# Shaping a minibinder interface on DrrA

The target was the daunorubicin/doxorubicin resistance ATP-binding protein DrrA from Pseudomonadota.

Target sequence: MTLSGGMKRRIMIAKALSHEPRILFLDEPTAGVDVELRKDMWEVVAKLRESGVTVILTTHYIEEAEEIADRIGVINKGELLLIEGKNELMQRMGSKNLTIELQSPATEIPSSLSHYNLTLSDDGLQLYYQYDVRAQKTGIVDLLSELRKASFRLRDLQTSQSSLEEIFVNLVRD

Starting minibinder sequence: MTEEELREVIARALREYQEEGGVVDTDEEAEELARRIARAIREYRRERGLSDEDDPPAMILIDLPRR

Predicted starting complex, target first:
């Protein structure tokens, strides 16, 4: 093969389109392609979806593909671990993380807080609390109250949700 | 299993599904196709006697048509 990775991918896409397929397979369509071309390729994929073409792709750029995927299938060593709608998967298996920024470093998590799923950062300035988004009670209000009783002085709070990549890593680890 | 081998196994399974008249318009059809791909990978690994040294697992993103 003497063609570049980006050129091979364009040829593969053009060849597939000339047959007007119902199912188009793209293998790492953005690998080796600069940022502007990746955006153009994702736009083409989106237009194909709107025209009725099912697009199946593998990618190492999960963050970029996450925005366009409808369904996620995870296969490990020939075993189908799951296949679900992306949004349902994110809701079912996703977790939220509460990052609690402290005004001064802590050296340990007091035993009075040991029943919370807490992790202290290396510099002692952040506490990480992981909670299940499906839970009826997240425990955040109680946790914050307990932190105040333990004389922690909070600076800021941030929430984040698990990415698709993090869910993938956890699934294949098990 | 190399990434290129995985790609070829997936492409063959997709081609066979389409030749049988298969489509992927519903969740059930997407699930059937995913199961076919997983089976093809499993059979390929078995035929090759692949060792405990593992390839990375596959994440397959399926982008269904919108109507």
């Amino acid at each position: 093969m003497t063609l570049s990775g980006g050129m091979k991918r364009r040829i593969m896409i053009a060849k597939a389109l000339s047959h007007e397929p119902r199912i188009l397979f793209l293998d790492e369509p953005t690998a080796g392609v600069d940022v502007e071309l990746r955006k153009d390729m994702w736009e083409v994929v989106a237009k194909l979806r709107e025209s009725g073409v099912t697009v199946i792709l593998t990618t190492h750029y999960i963050e970029e593909a996450e925005e366009i995927a409808d369904r996620i299938g995870v296969i490990n060593k020939g075993e189908l671990l799951l296949i679900e709608g992306k949004n349902e998967l994110m809701q079912r298996m996703g977790s939220k993380n509460l990052t609690i920024e402290l005004q001064s470093p802590a050296t340990e998590i007091p035993s009075s807080l040991s029943h919370y799923n807490l992790t202290l950062s290396d510099d002692g300035l952040q506490l990480y609390y992981q909670y299940d988004v499906r839970a009826q009670k997240t425990g955040i209000v109680d946790l914050l109250s307990e932190l105040r009783k333990a004389s922690f002085r909070l600076r800021d709070l941030q929430t984040s949700q698990s990415s698709l990549e993090e869910i993938f890593v956890n699934l294949v680890r098990d | 299993m190399t990434e290129e081998e995985l790609r070829e196994v997936i492409a063959r399974a997709l081609r066979e599904y389409q030749e049988e008249g298969g489509v992927v318009d519903t969740d059930e059809e997407a699930e059937e196709l995913a199961r076919r791909i997983a089976r093809a990978i499993r059979e390929y690994r078995r035929e090759r006697g692949l060792s405990d040294e593992d390839d990375p697992p596959a994440m397959i993103l399926i982008d269904l048509p919108r109507r």

Every structure and binding outcome described here was predicted by computation, and none was measured.

## The loop between the helices

The first variant, V24F, was predicted to be severely damaging. In the starting design, the binder's loop residue Val24 lay against target Thr54 and made a backbone hydrogen bond to it. With phenylalanine there, the binder could not be placed reliably on the target. The ring may have been too large for a space that suited valine, but there was no trustworthy structure to confirm that. The starting design remained the running best.

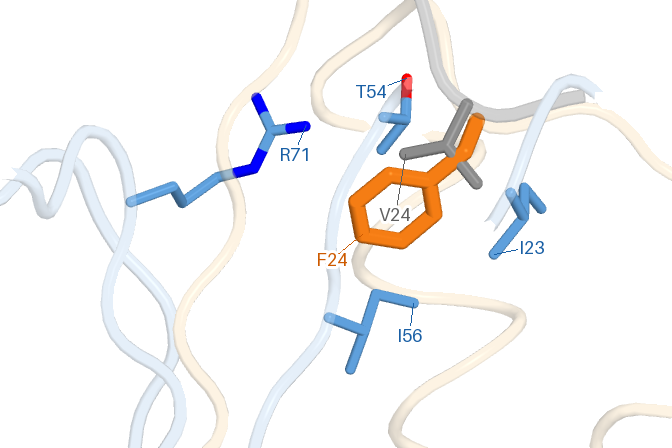
V24F is shown with target Ile23, Thr54, Ile56 and Arg71, with the old side chain in gray, the new one in orange and target residues in blue. In every panel, a dashed line is a polar contact in that particular model; the text follows the consensus of the predictions, so the two can differ.

## The strand and its tail

I60L made the modelled interaction stronger and was carried forward. In the binder's strand, Ile60 had paired its backbone with target Gly73 and rested against target Ile75. Leu60 kept both interactions and also packed against Gly73, while binder Asp55 came into contact with target Lys77. Leucine branches farther from the backbone than isoleucine, which may have helped it cover a glycine.

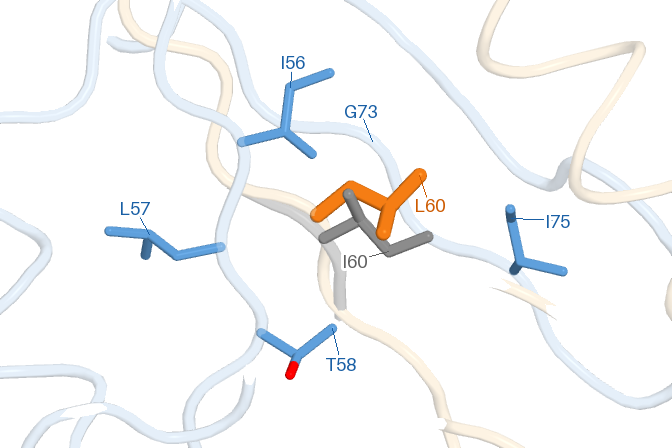
I60L is shown among target Ile56, Leu57, Thr58, Gly73 and Ile75.

Farther along the strand, D63V outperformed the running best in silico and was also kept. Binder Asp63 had formed a salt bridge with target Arg49 and paired with the backbone of target Val55, but it sat near the like charge of target Asp70. The pose shifted, and Val63 instead paired with target Arg71 and leaned on target Ile56. Binder Leu14 also reached Ile56, and binder Gln18 hydrogen-bonded to the backbone of target Arg22, although binder Val24 lost its bond to target Thr54. Replacing an awkwardly placed charge with a nonpolar, strand-favoring residue plausibly outweighed the lost salt bridge.

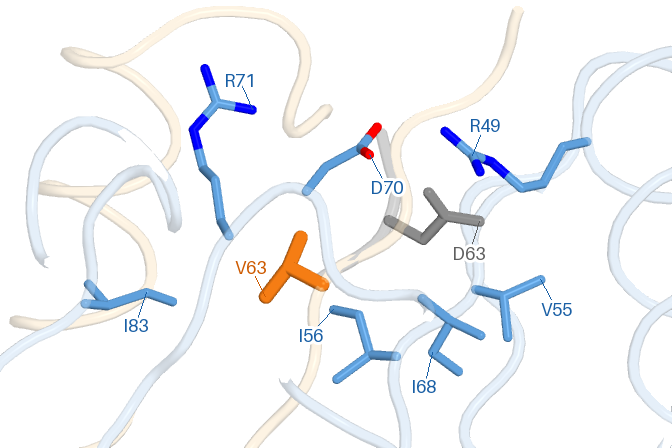
D63V is shown with target Arg49, Val55, Ile56, Ile68, Asp70, Arg71 and Ile83.

At the binder's C-terminus, R67E was predicted to be tolerated, with no gain, and was not kept. Arg67 had lain against target Arg49 and shared a backbone hydrogen bond with it, despite their like charges. Glu67 found no lasting partner, so reversing the charge produced no salt bridge. Relief of repulsion and loss of contact may have cancelled out.

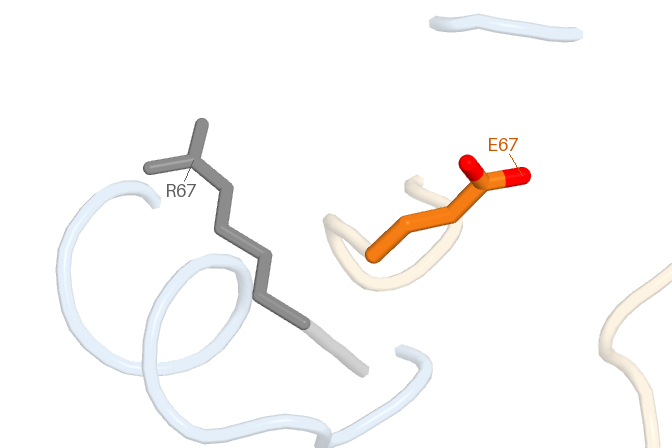
R67E is shown with the old binder laid onto the new pose and no target residue near enough to draw.

## The start of the first helix

E3M left the modelled interaction essentially unchanged, and the running best stood. Binder Glu3 had been close to target Glu28, whereas Met3 removed that pairing of negative charges and touched target His60. Both changes looked sensible, but this end of the helix seemed to contribute little.

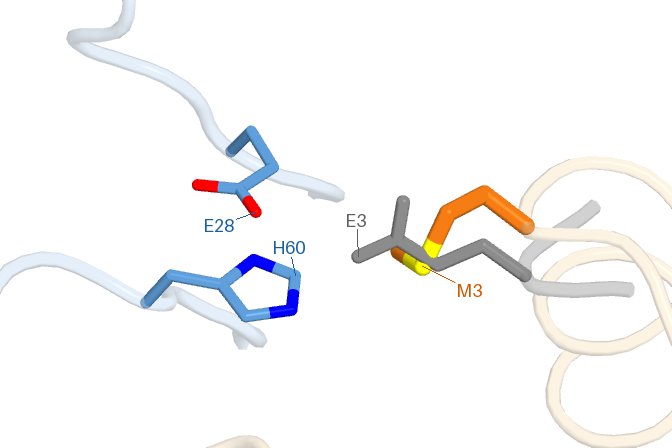
E3M is shown beside target Glu28 and His60.

## The second helix, strand and loops

I41Y+I62W underperformed the running best in silico by a wide margin. In the binder's second helix, Ile41 had contacted target Gly78, and Tyr41 moved to target Ile75. In the strand, binder Ile62 had paired with target Leu57 and nestled among target Leu57, Ala65 and Ala69. Trp62 left that site as the pose shifted, pairing with target Asp70 and Arg71 and lying against target Ile56, Arg71, Ile72 and Ile83. The contacts that binder Leu14 and Gln18 had gained with D63V disappeared. Tryptophan was perhaps too bulky for the original site, but neither edit was tested alone.

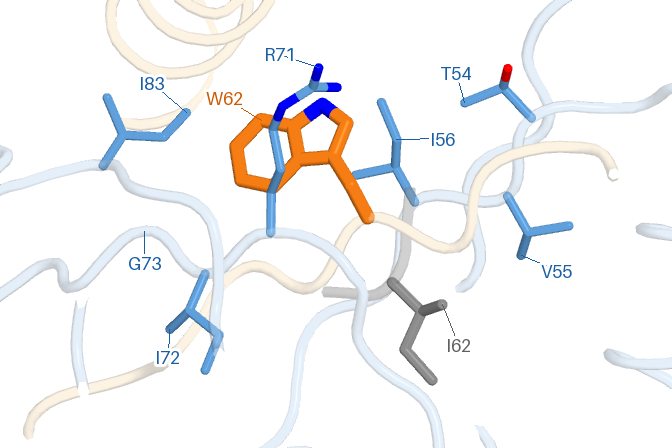
I62W is shown with target Thr54, Val55, Ile56, Arg71, Ile72, Gly73 and Ile83, with the old binder laid onto the new pose.

With R66Q in the binder's tail, the modelled interaction got weaker. Arg66 had packed against target Gly52 and Val53 and made a backbone hydrogen bond to target Thr54. Gln66 retained all of this except the Val53 contact. Arginine's longer reach, or possibly its charge, appeared to be useful, and it stayed.

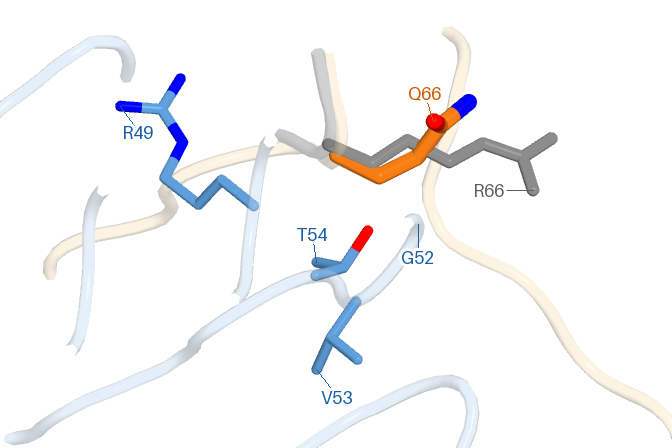
R66Q is shown with target Arg49, Gly52, Val53 and Thr54.

D25M, in the loop between the helices, was predicted to be highly damaging. Binder Asp25 had only grazed target Arg71, yet the Met25 variant gave no dependable arrangement of the complex. So slight a contact did not explain the result. Aspartate often stabilizes turns and helix starts, so its role may have been to shape the binder itself.

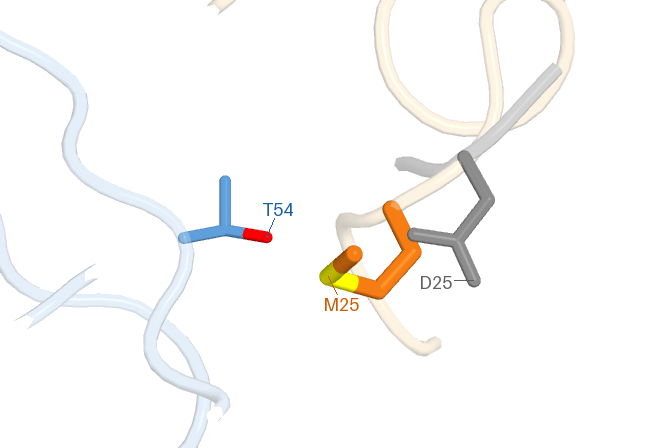
D25M is shown near target Thr54, with the variant laid onto the earlier design's pose.

M59F+L61I performed about as well as the running best in silico and was not adopted. In the binder's strand, Met59 had paired with target Ile75 and Leu61 with target Gly73. In the shifted pose, Phe59 lost its backbone pairing and met target Ile62, Val74 and Phe168, while Ile61 paired with target Leu57 and touched target Ala65 and Ala69. The strand seemed to have exchanged one hydrophobic arrangement for a comparable one.

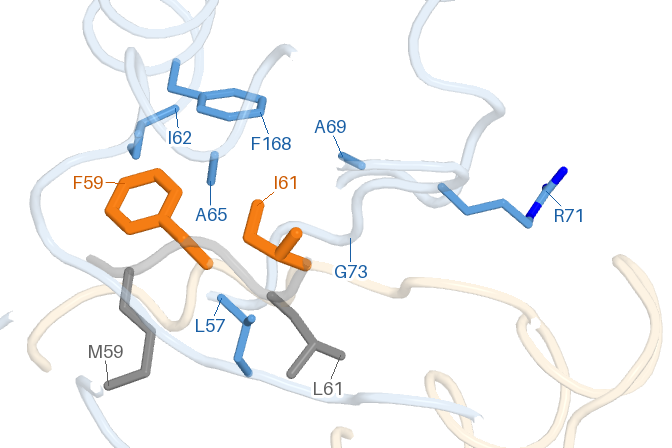
M59F+L61I is shown with target Leu57, Ile62, Ala65, Ala69, Arg71, Gly73 and Phe168.

## The helical face and neighboring loops

E3L was predicted to be tolerated but offered no advantage. Like methionine before it, binder Leu3 removed the charge near target Glu28 and contacted target His60. The matching outcomes suggested that this position had little influence, and Glu3 was retained.

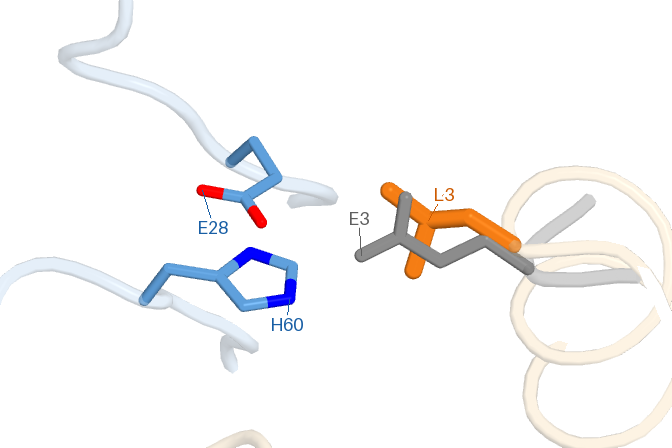
E3L is shown beside target Glu28 and His60.

In the second helix, L33F weakened the modelled interaction and was dropped. Binder Leu33 and its replacement both touched target Ile56, but with the ring present, binder Leu14 moved from Ile56 to target Ile23. Binder Tyr17 lost its packing against Ile23, as did binder Gln18 against target Arg22. The larger side chain probably disturbed the seating of the first helix, and a new hydrogen bond from binder Asp25 to target Thr54 did not compensate.

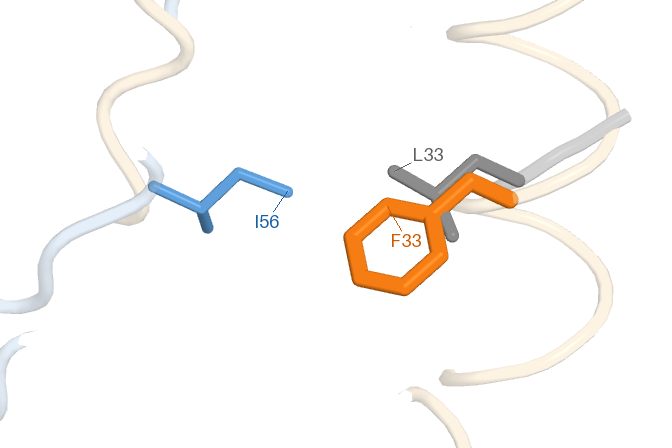
L33F is shown against target Ile56.

L14I+G22R was predicted to be advantageous and became the running best. In the first helix, binder Leu14 had contacted target Phe25 and Ile56, and Ile14 kept both while adding target Ile23. In the loop, binder Gly22 had only brushed target Arg22 and Ile23, and the arginine replacing it made no persistent contact. Fuller coverage of the hydrophobic patch was one plausible explanation, but an effect of the arginine on loop shape or charge could not be separated from it.

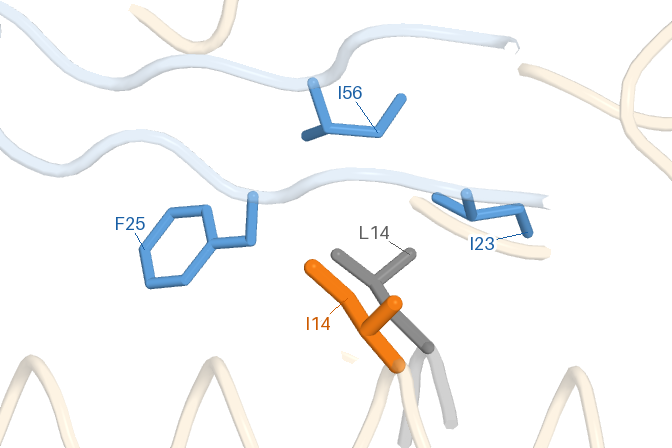
L14I is shown with target Ile23, Phe25 and Ile56.

R35Y+A58F made no appreciable difference in silico and was not carried forward. Binder position 35, in the second helix, scarcely reached target Leu80 with either side chain. Just before the strand, Phe58 touched target Asn76, Phe168 and Val172, as alanine already had, and added a backbone hydrogen bond to target His60. Binder Arg42 gained a salt bridge with target Glu79, while binder Ile37 lost contact with target Ile75, so the changes may have balanced.

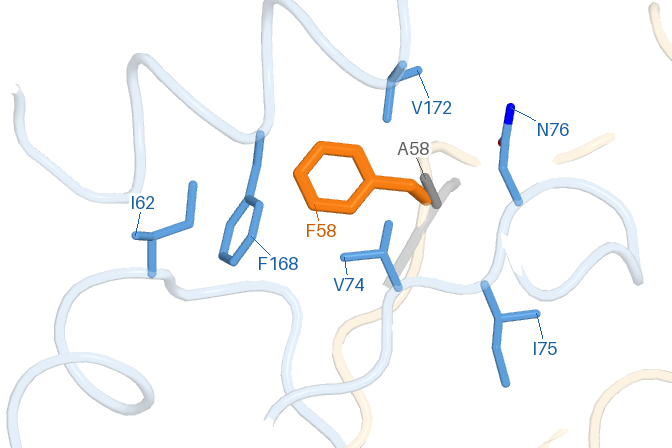
A58F is shown with target Ile62, Val74, Ile75, Asn76, Phe168 and Val172.

## Side chains along the strand

The modelled interaction held steady with M59L, leaving the running best in place. Binder Met59 had packed against target Thr58 and Ile75 and paired with the latter's backbone. Leu59 turned instead to target Ile62 and Phe168, much as Phe59 had. This position apparently had more than one acceptable hydrophobic site.

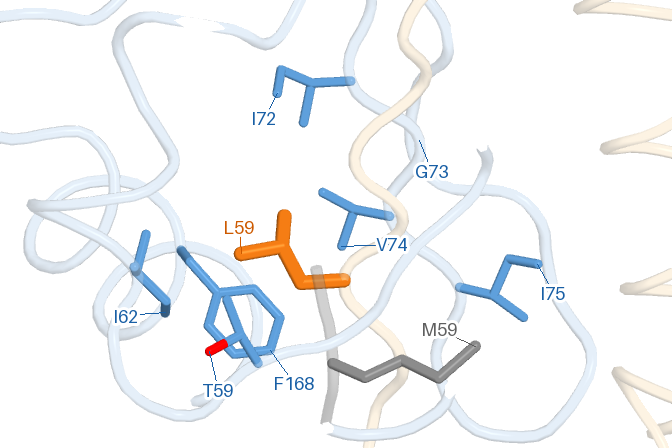
M59L is shown with target Thr59, Ile62, Ile72, Gly73, Val74, Ile75 and Phe168.

V63F underperformed the running best in silico. Binder Val63 had paired with target Arg71 and touched target Ile56. Phe63 paired with target Val55, as the original aspartate had, and sat among target Val45, Arg49, Val55, Leu57, Ile68 and Ala69. Meanwhile, binder Leu33 lost its hold on Ile56. Accommodating the ring seemed to cost more than its extensive packing returned.

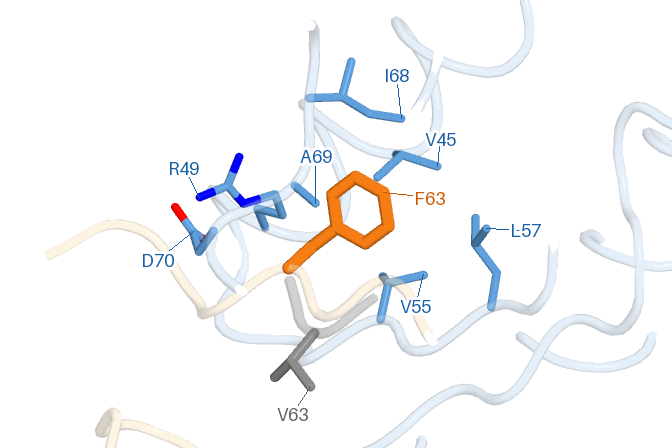
V63F is shown with target Val45, Arg49, Val55, Leu57, Ile68, Ala69 and Asp70, with the old binder laid onto the new pose.

V63I was predicted to be tolerated, without improving on valine, which stayed. Binder Ile63 also switched its backbone pairing from target Arg71 to Val55, and it contacted target Arg49, Val55, Leu57 and Ile68. That pairing was therefore unlikely to be the problem with aspartate or phenylalanine. The series instead suggested a preference for a compact, branched, nonpolar side chain in either register.

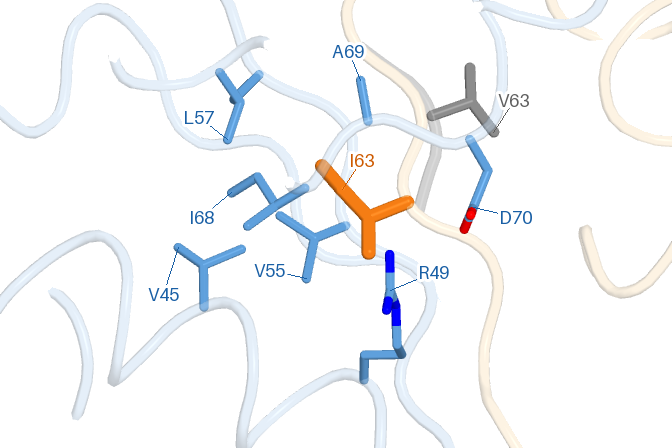
V63I is shown with target Val45, Arg49, Val55, Leu57, Ile68, Ala69 and Asp70.

## The whole interface

The overall best design carried L14I+G22R+I60L+D63V. It far outperformed the starting design in silico, and its interface was predicted with confidence.

Final sequence: MTEEELREVIARAIREYQEEGRVVDTDEEAEELARRIARAIREYRRERGLSDEDDPPAMLLIVLPRR

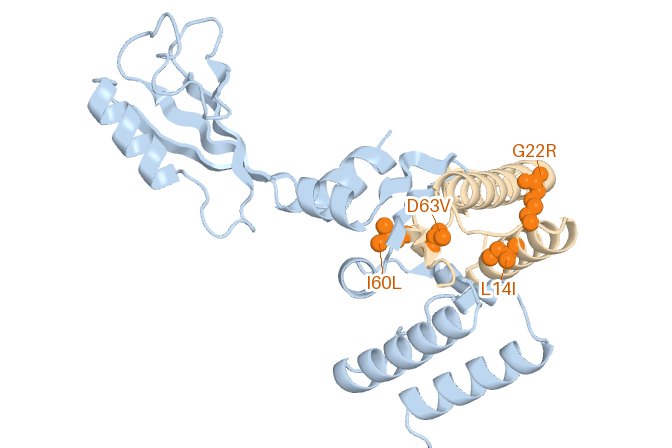
The final complex is shown with the target in pale blue, the binder in pale orange and the side chains that differ from the start as orange spheres.

The predictions favored a hydrophobic binder strand from Met59 to Leu64, with backbone bonds alternating between target Ile75, Gly73 and Arg71 on one side and target Thr59, Leu57 and Val55 on the other. Leucine suited binder position 60, and valine or isoleucine suited position 63. The helices supplied further nonpolar cover: binder Ile10, Ala11, Ile14, Tyr17 and Leu33 over target Ile23, Phe25 and Ile56, and binder Ala34, Ile37 and Ala38 over target Ile75 and Leu80. Binder Asp27 added a salt bridge to target Arg71.

In the binder's loops, the models favored keeping Val24, Asp25 and Arg66, while the edits tried at positions 3, 35, 58, 59, 61 and 67 brought no predicted gain. They disfavored aspartate at position 63, phenylalanine at 24, 33 or 63, and the aromatic pair I41Y+I62W. Overall, the predictions favored moderately sized aliphatic side chains that covered DrrA's hydrophobic surfaces without displacing their neighbors.